# Redesigning a minibinder against a Micromonospora DNA-binding protein

The target is an excisionase-family DNA binding domain-containing protein from Micromonospora.

Target sequence: MATTDNRLYTIDEVCDLFRCGKSTIYKLMDSGELRSVKIGALRRIPVKAADEYLARQMGEAVTVDAA

Starting binder: SPLSPAEREAREQKIQRIRDAIRDMVRDNPEARERVERARQVLDAYKRRKAGGKPTSSFLLGLILAYLYLQIRKHLGAELAERFRRE

This is the structural model for those sequences.
């Protein structure tokens, strides 16, 4: 049980983390690539979901480069 | 950058402390090592494409840095991860 894995990011925090605009984050959530949850009216992104998405992207990028 | 000599030296020491902490994390944790090495490989490929004048995605660079940040935060704590992010 890792305490850092239980944090929830706001959309703005993920935009800062990924260094992208909100439209990109909304697209990733809509496609299902980035898992999110609703806390009342607010949408939040679990740190674990961000980590899982990033891990998939690193694996895909390495595989393409290695080919 | 218009940093004074003292400010530049302090920044370089902070960067070195971050590098040392990452080295220790990589040495001591096989999972962290694998993830950091994967991110480094992607970063190296990104740099090679950029140096060759090929199209590169600033979004991919952001994702590489985000991935490293999360690994540092997970294993080394939030304070060091935030320092990494500023560098």

Every structure and outcome here is a computed prediction, and none has been confirmed by experiment.

## Step 1: P2N

Could P2N cost the binder some of its grip on the target?

Prediction: No, the modelled grip stays about the same.

Binder Pro2 sits in a loop at the start of the chain. Asparagine is more flexible and more polar, but neither residue keeps in contact with the target. The starting design remains the running best.

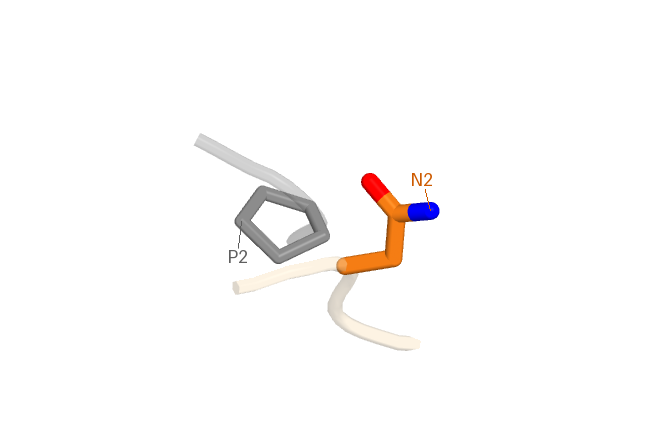
P2N, with the old side chain gray and the new one orange; target residues, blue in close-ups, are too distant to appear here. The close-ups each come from a single predicted structure, whose polar contacts are dashed; the text goes by what most predictions agree on, which may be fewer bonds.

## Step 2: Y67I

True or false: with Y67I, the binder no longer binds as well as the running best?

Prediction: True, it is expected to bind far less well.

Tyr67, on binder helix 3, lies against the target's Leu54, Ala55 and Met58. With isoleucine, the binder cannot be placed reliably. Isoleucine is hydrophobic, but its short, branched side chain probably cannot cover the surface that the ring does. Tyr67 stays.

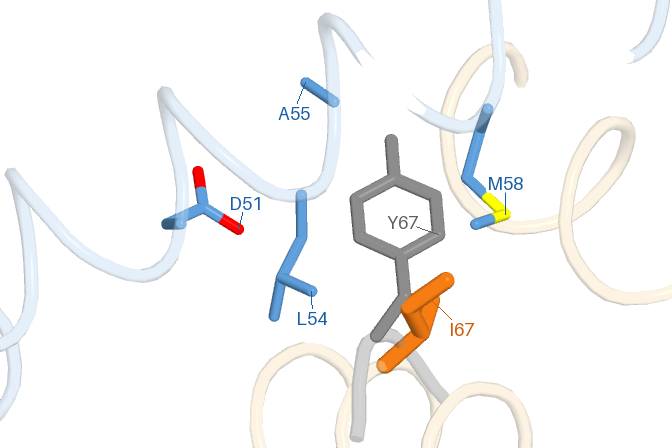
Y67I, overlaid on the earlier design's pose, with target Asp51, Leu54, Ala55 and Met58.

## Step 3: V42A and G62N

How does the variant with V42A and G62N bind compared with the running best?

Prediction: It is expected to bind more tightly.

On binder helix 2, Val42 touches target Met58, Ala61 and Val62, while alanine keeps only Met58. On helix 3, Gly62 hardly reaches the target, whereas asparagine rests against its Arg19. Binder Leu60 also gains contact with target Ala61, and binder Arg85 gains a hydrogen bond to the backbone of target Leu17.

A smaller residue at 42 may let the helices settle closer while Asn62 fills a gap, but their contributions cannot be separated. Both changes enter the running best.

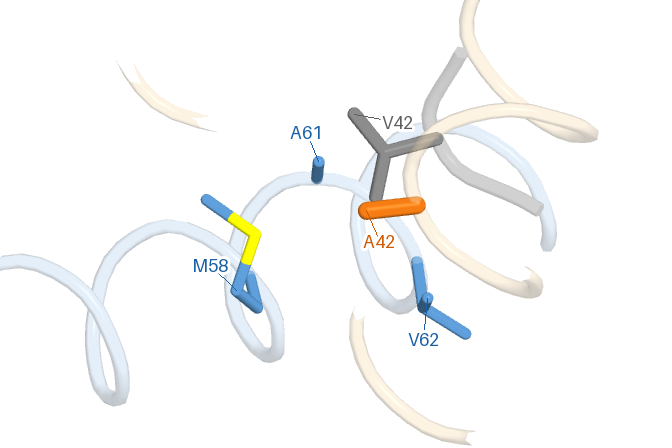
V42A beside target Met58, Ala61 and Val62.

## Step 4: N29S and F59L

If the variant with N29S and F59L were made, would it lose grip on the target?

Prediction: No, its computed grip is about the same.

Binder loop position 29 has no lasting target contact with either side chain. On helix 3, Phe59 leans on target Cys20 and Thr24, which the smaller leucine only grazes. Binder Arg38 loses target Met58, and binder Leu70 loses target Ala50 and Asp51. The interface seems to tolerate this thinner packing, but neither change is kept.

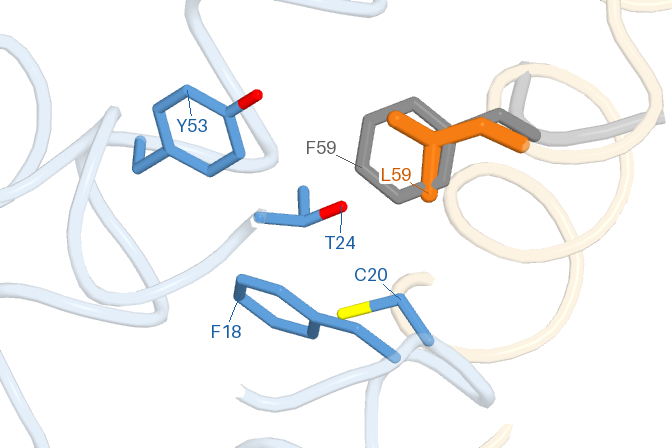
F59L with target Phe18, Cys20, Thr24 and Tyr53.

## Step 5: Q13E, Q41R and L63I

How should the variant with Q13E, Q41R and L63I rank against the running best?

Prediction: Below it in modelled binding.

Leu63, on binder helix 3, nestles among target Phe18, Tyr53, Leu54 and Gln57. Isoleucine branches nearer the backbone and loses Tyr53, while binder Leu70 again loses target Ala50 and Asp51. Before and after, binder position 13 stays off the interface and position 41 only brushes target Val62. A poorer fit at 63 is therefore a plausible cause, though it is not tested alone. All three changes are dropped.

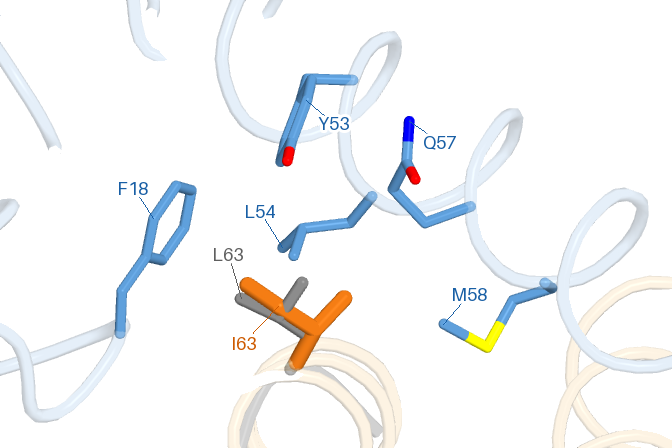
L63I among target Phe18, Tyr53, Leu54, Gln57 and Met58.

## Step 6: A42W and K74Y

Could A42W and K74Y cost the binder some of its grip?

Prediction: Yes, the modelled grip loosens greatly.

Ala42, on binder helix 2, sits against target Met58, and Lys74, on helix 3, just reaches target Asp5. The variant has no dependable bound arrangement, so its contacts are unknown. Tryptophan may be too bulky where alanine fits, and tyrosine removes a positive charge near an acidic residue. The running best keeps Ala42 and Lys74.

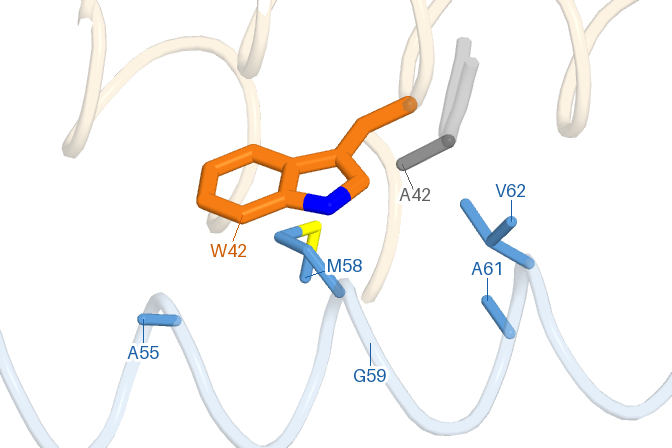
A42W with target Ala55, Met58, Gly59, Ala61 and Val62.

## Step 7: A45K

True or false: with A45K, the binder no longer binds as well as the running best?

Prediction: False, it is expected to bind about as well.

Ala45, on binder helix 2, touches target Asp65. Lysine keeps that contact and adds a hydrogen bond to the backbone of target Ala61. However, binder Arg48 loses its salt bridge to Asp65, and binder Ala42 parts from target Met58. The gain and losses may cancel, and the change is not kept.

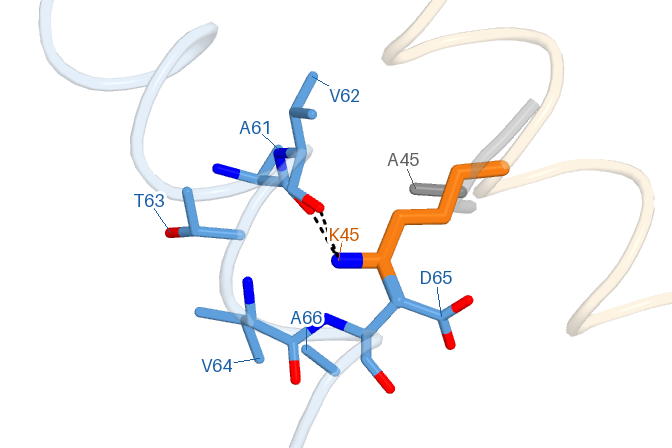
A45K alongside the target stretch from Ala61 to Ala66.

## Step 8: L70Y and R85L

How does the variant with L70Y and R85L bind compared with the running best?

Prediction: It is expected to bind far more weakly.

Leu70, on binder helix 3, contacts target Leu17, Ala50 and Asp51. Tyrosine keeps Asp51 but trades the others for target Val47 and a hydrogen bond to Asp5. On binder helix 4, Arg85 forms a salt bridge with target Asp16 and hydrogen bonds to the backbone of Asp16 and Leu17. Leucine's side chain can do neither and loses touch with the target. Either change could be responsible, and both are dropped.

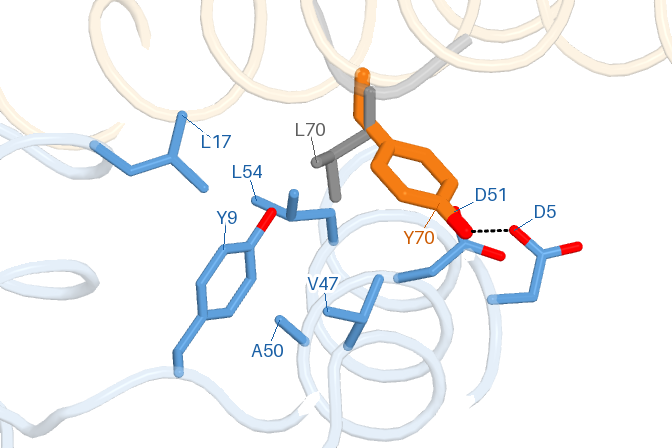
L70Y among target residues including Asp5, Leu17, Val47, Ala50 and Asp51.

## Step 9: R85Q

If the R85Q variant were made, would it lose grip on the target?

Prediction: No, its computed grip is essentially unchanged.

Glutamine gives up binder Arg85's salt bridge and hydrogen bonds, only skimming target Asp16, Leu17 and Arg19. It also removes a positive charge near Arg19, which may compensate. Since the arginine appears dispensable, Tyr70 becomes the likelier problem in step 8, although leucine at 85 could carry its own cost. The running best is unchanged.

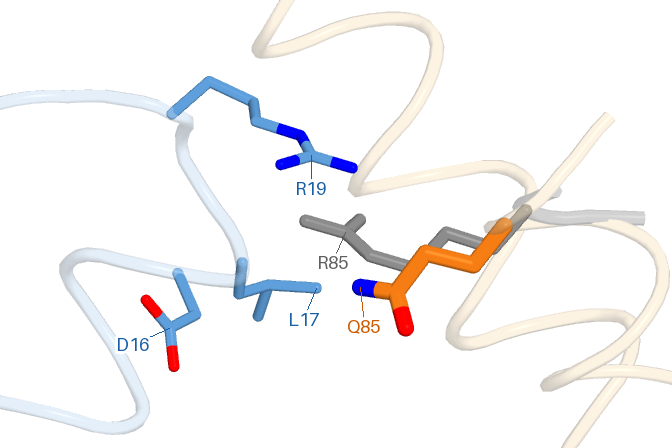
R85Q near target Asp16, Leu17 and Arg19.

## Step 10: A42I and A66F

Where should the variant with A42I and A66F rank against the running best?

Prediction: Far below it in modelled binding.

Ala66, on binder helix 3, fits against target Leu17, Phe18 and Leu54, while binder Ala42 meets target Met58. No trustworthy complex emerges for the variant. Larger hydrophobic residues help only where there is room, and one or both of these probably push the surfaces apart. Both alanines stay.

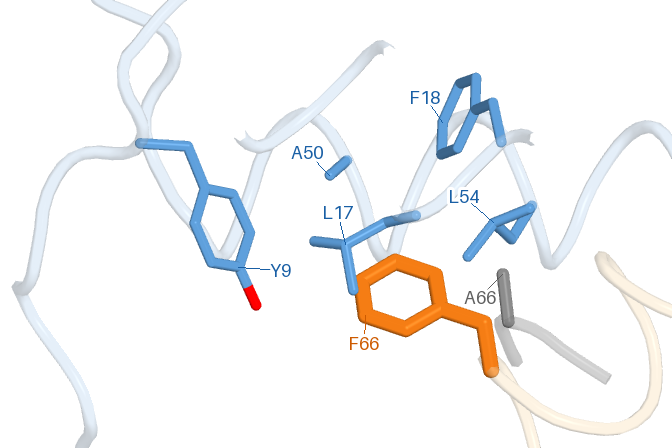
A66F with target Tyr9, Leu17, Phe18, Ala50 and Leu54.

## Step 11: M25R, E37R and L70M

Could M25R, E37R and L70M cost the binder some of its grip?

Prediction: No, the modelled grip tightens.

Binder positions 25, on helix 1, and 37, on helix 2, have no lasting target contact before or after. Binder Met70 keeps leucine's contacts with target Leu17 and Asp51, though not Ala50. Along helix 2, Gln41 gains target Val62 and Arg49 gains target Val64, while Arg38 slips off target Met58.

Flexible methionine may let the binder seat better, or the arginines may favor this acidic target from a distance. No single change can take the credit, and all three join the running best.

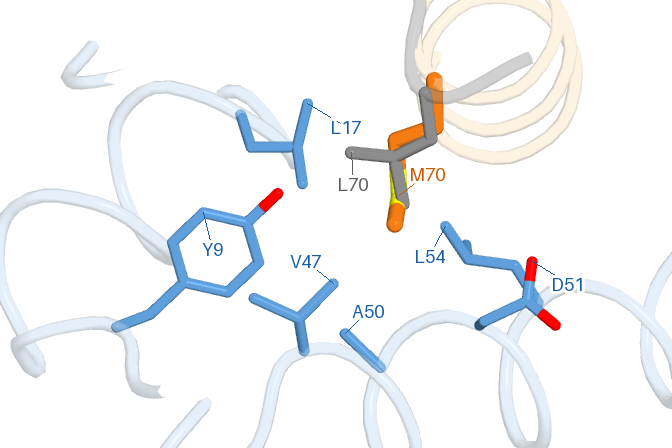
L70M with target Tyr9, Leu17, Val47, Ala50, Asp51 and Leu54.

## Step 12: R35E, R38W and N62Q

True or false: with R35E, R38W and N62Q, the binder no longer binds as well as the running best?

Prediction: True, it is expected to bind much less well.

On binder helix 2, Arg35 forms a salt bridge with target Asp51, and Arg38 donates a hydrogen bond to the backbone of target Ala55. Glu35, now negative like Asp51, loses contact, while Trp38 lies against target Met58 and Gly59. Binder Gln62 still meets target Arg19, but the contacts just gained with target Val62 and Val64 disappear. Losing the polar anchors probably outweighs the new packing. None of these changes is kept.

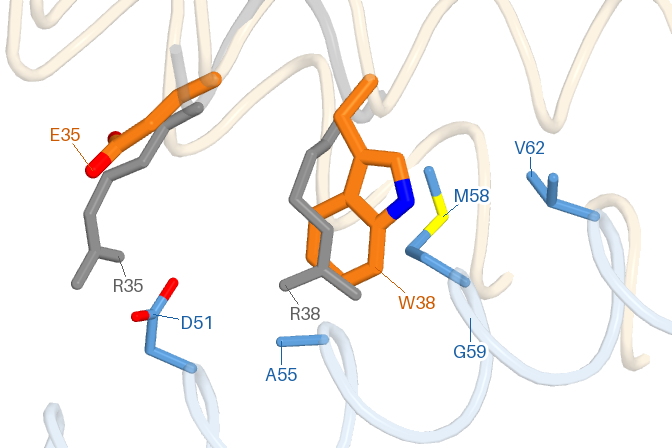
R38W and R35E with target Asp51, Ala55, Met58, Gly59 and Val62.

## Step 13: R49F and R73H

How does the variant with R49F and R73H bind compared with the running best?

Prediction: It is expected to bind far more weakly.

On binder helix 2, Phe49 touches target Val64 as arginine does. Position 73, on helix 3, holds no steady contact either way, and binder Phe59 even gains target Phe18. These contacts do not explain the drop, though reduced positive charge might contribute. Both arginines stay.

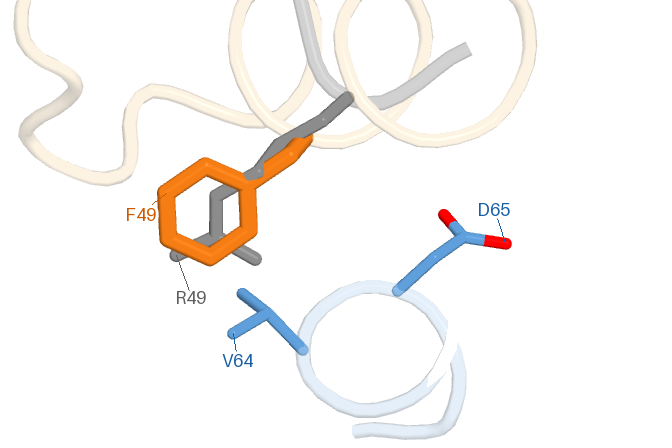
R49F beside target Val64 and Asp65.

## Step 14: A39N, F59Y and I64S

If the variant with A39N, F59Y and I64S were made, would it lose grip?

Prediction: Yes, its computed grip loosens sharply.

Ile64, on binder helix 3, presses against target Met58, which small, polar serine scarcely reaches. On helix 2, Asn39 loses alanine's faint contact with that same methionine. Binder Tyr59 keeps target Cys20 and Thr24 and adds a hydrogen bond to Tyr53, but helix 2 lets go of target Val64 and Asp65. Poorer hydrophobic cover for Met58 is a plausible contributor. All three changes are discarded.

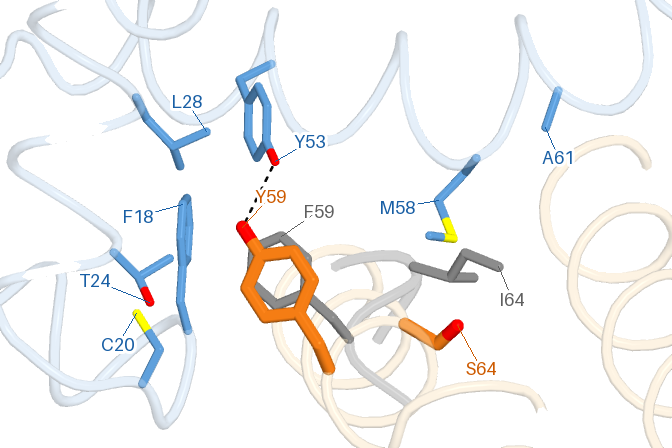
F59Y and I64S with target residues including Cys20, Thr24, Tyr53 and Met58.

## Step 15: I64M

How should the I64M variant rank against the running best?

Prediction: Below it in modelled binding.

Methionine at binder position 64 keeps target Met58 and also reaches Ala61. Meanwhile, binder Arg35 loses its salt bridge to target Asp51, and binder Gln41 and Ala42 lose target Val62 and Met58, respectively. The longer side chain may gain its contact by nudging helix 2 aside. Ile64 stays.

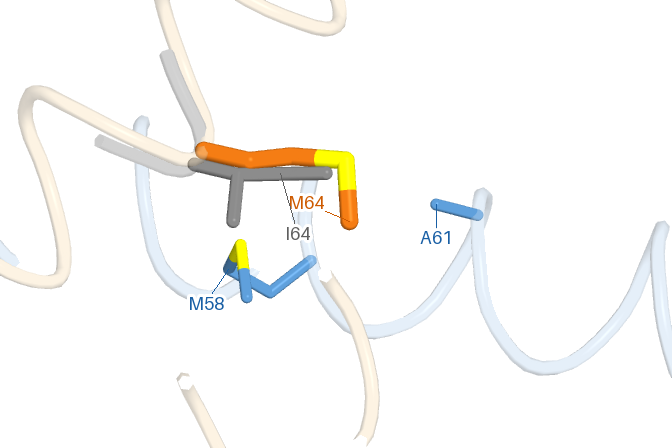
I64M beside target Met58 and Ala61.

## Step 16: E87Q

Could E87Q cost the binder some of its grip?

Prediction: No, the modelled grip tightens.

Position 87 ends the binder chain, and neither residue there keeps in touch with the target, so contacts offer no explanation. Removing a negative charge may ease long-range repulsion from the acidic target. The change is kept.

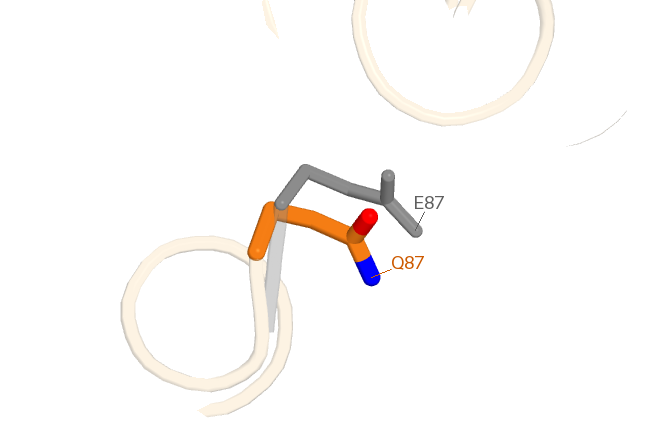
E87Q, with no target residue near enough to be drawn.

## The resulting design

The best design carries M25R, E37R, V42A, G62N, L70M and E87Q. It is predicted to bind far better than the start, with a confidently modelled interface.

Final binder: SPLSPAEREAREQKIQRIRDAIRDRVRDNPEARERVRRARQALDAYKRRKAGGKPTSSFLLNLILAYLYMQIRKHLGAELAERFRRQ

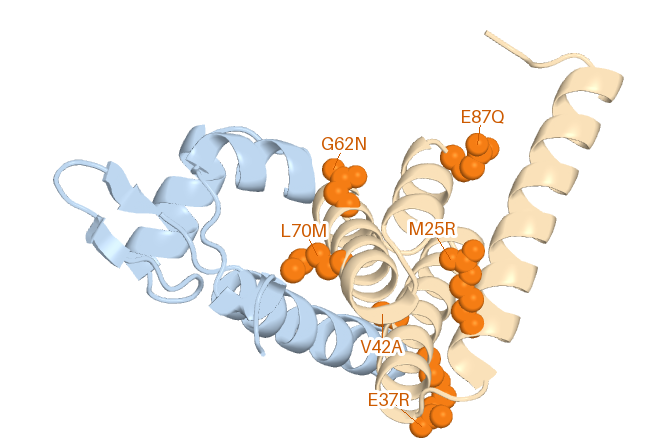
The whole final complex, with the target pale blue, the binder pale orange and the changed side chains as orange spheres.

## What this target wants from a binder

The predictions favor a closely fitted hydrophobic face on binder helix 3, covering target Leu17, Phe18, Leu54 and Met58. On the binder, that means tyrosine's ring at 67 and isoleucine at 64, each supported by a single change. Combined changes suggest leucine at 63, methionine or leucine at 70, and small residues at 66 and at 42 on helix 2.

Around this core, the favored designs pair binder Arg35 with target Asp51, binder Arg38 with the backbone of target Ala55, and binder Asn62 with target Arg19. Binder positions 45, 59 and 85 tolerate lysine, leucine and glutamine, respectively. A more positive binder may help, though not every added charge does.

The predictions argue against crowding the small positions, making position 64 polar, removing arginines in pairs, or adding a local contact at the expense of the neighboring helix's fit.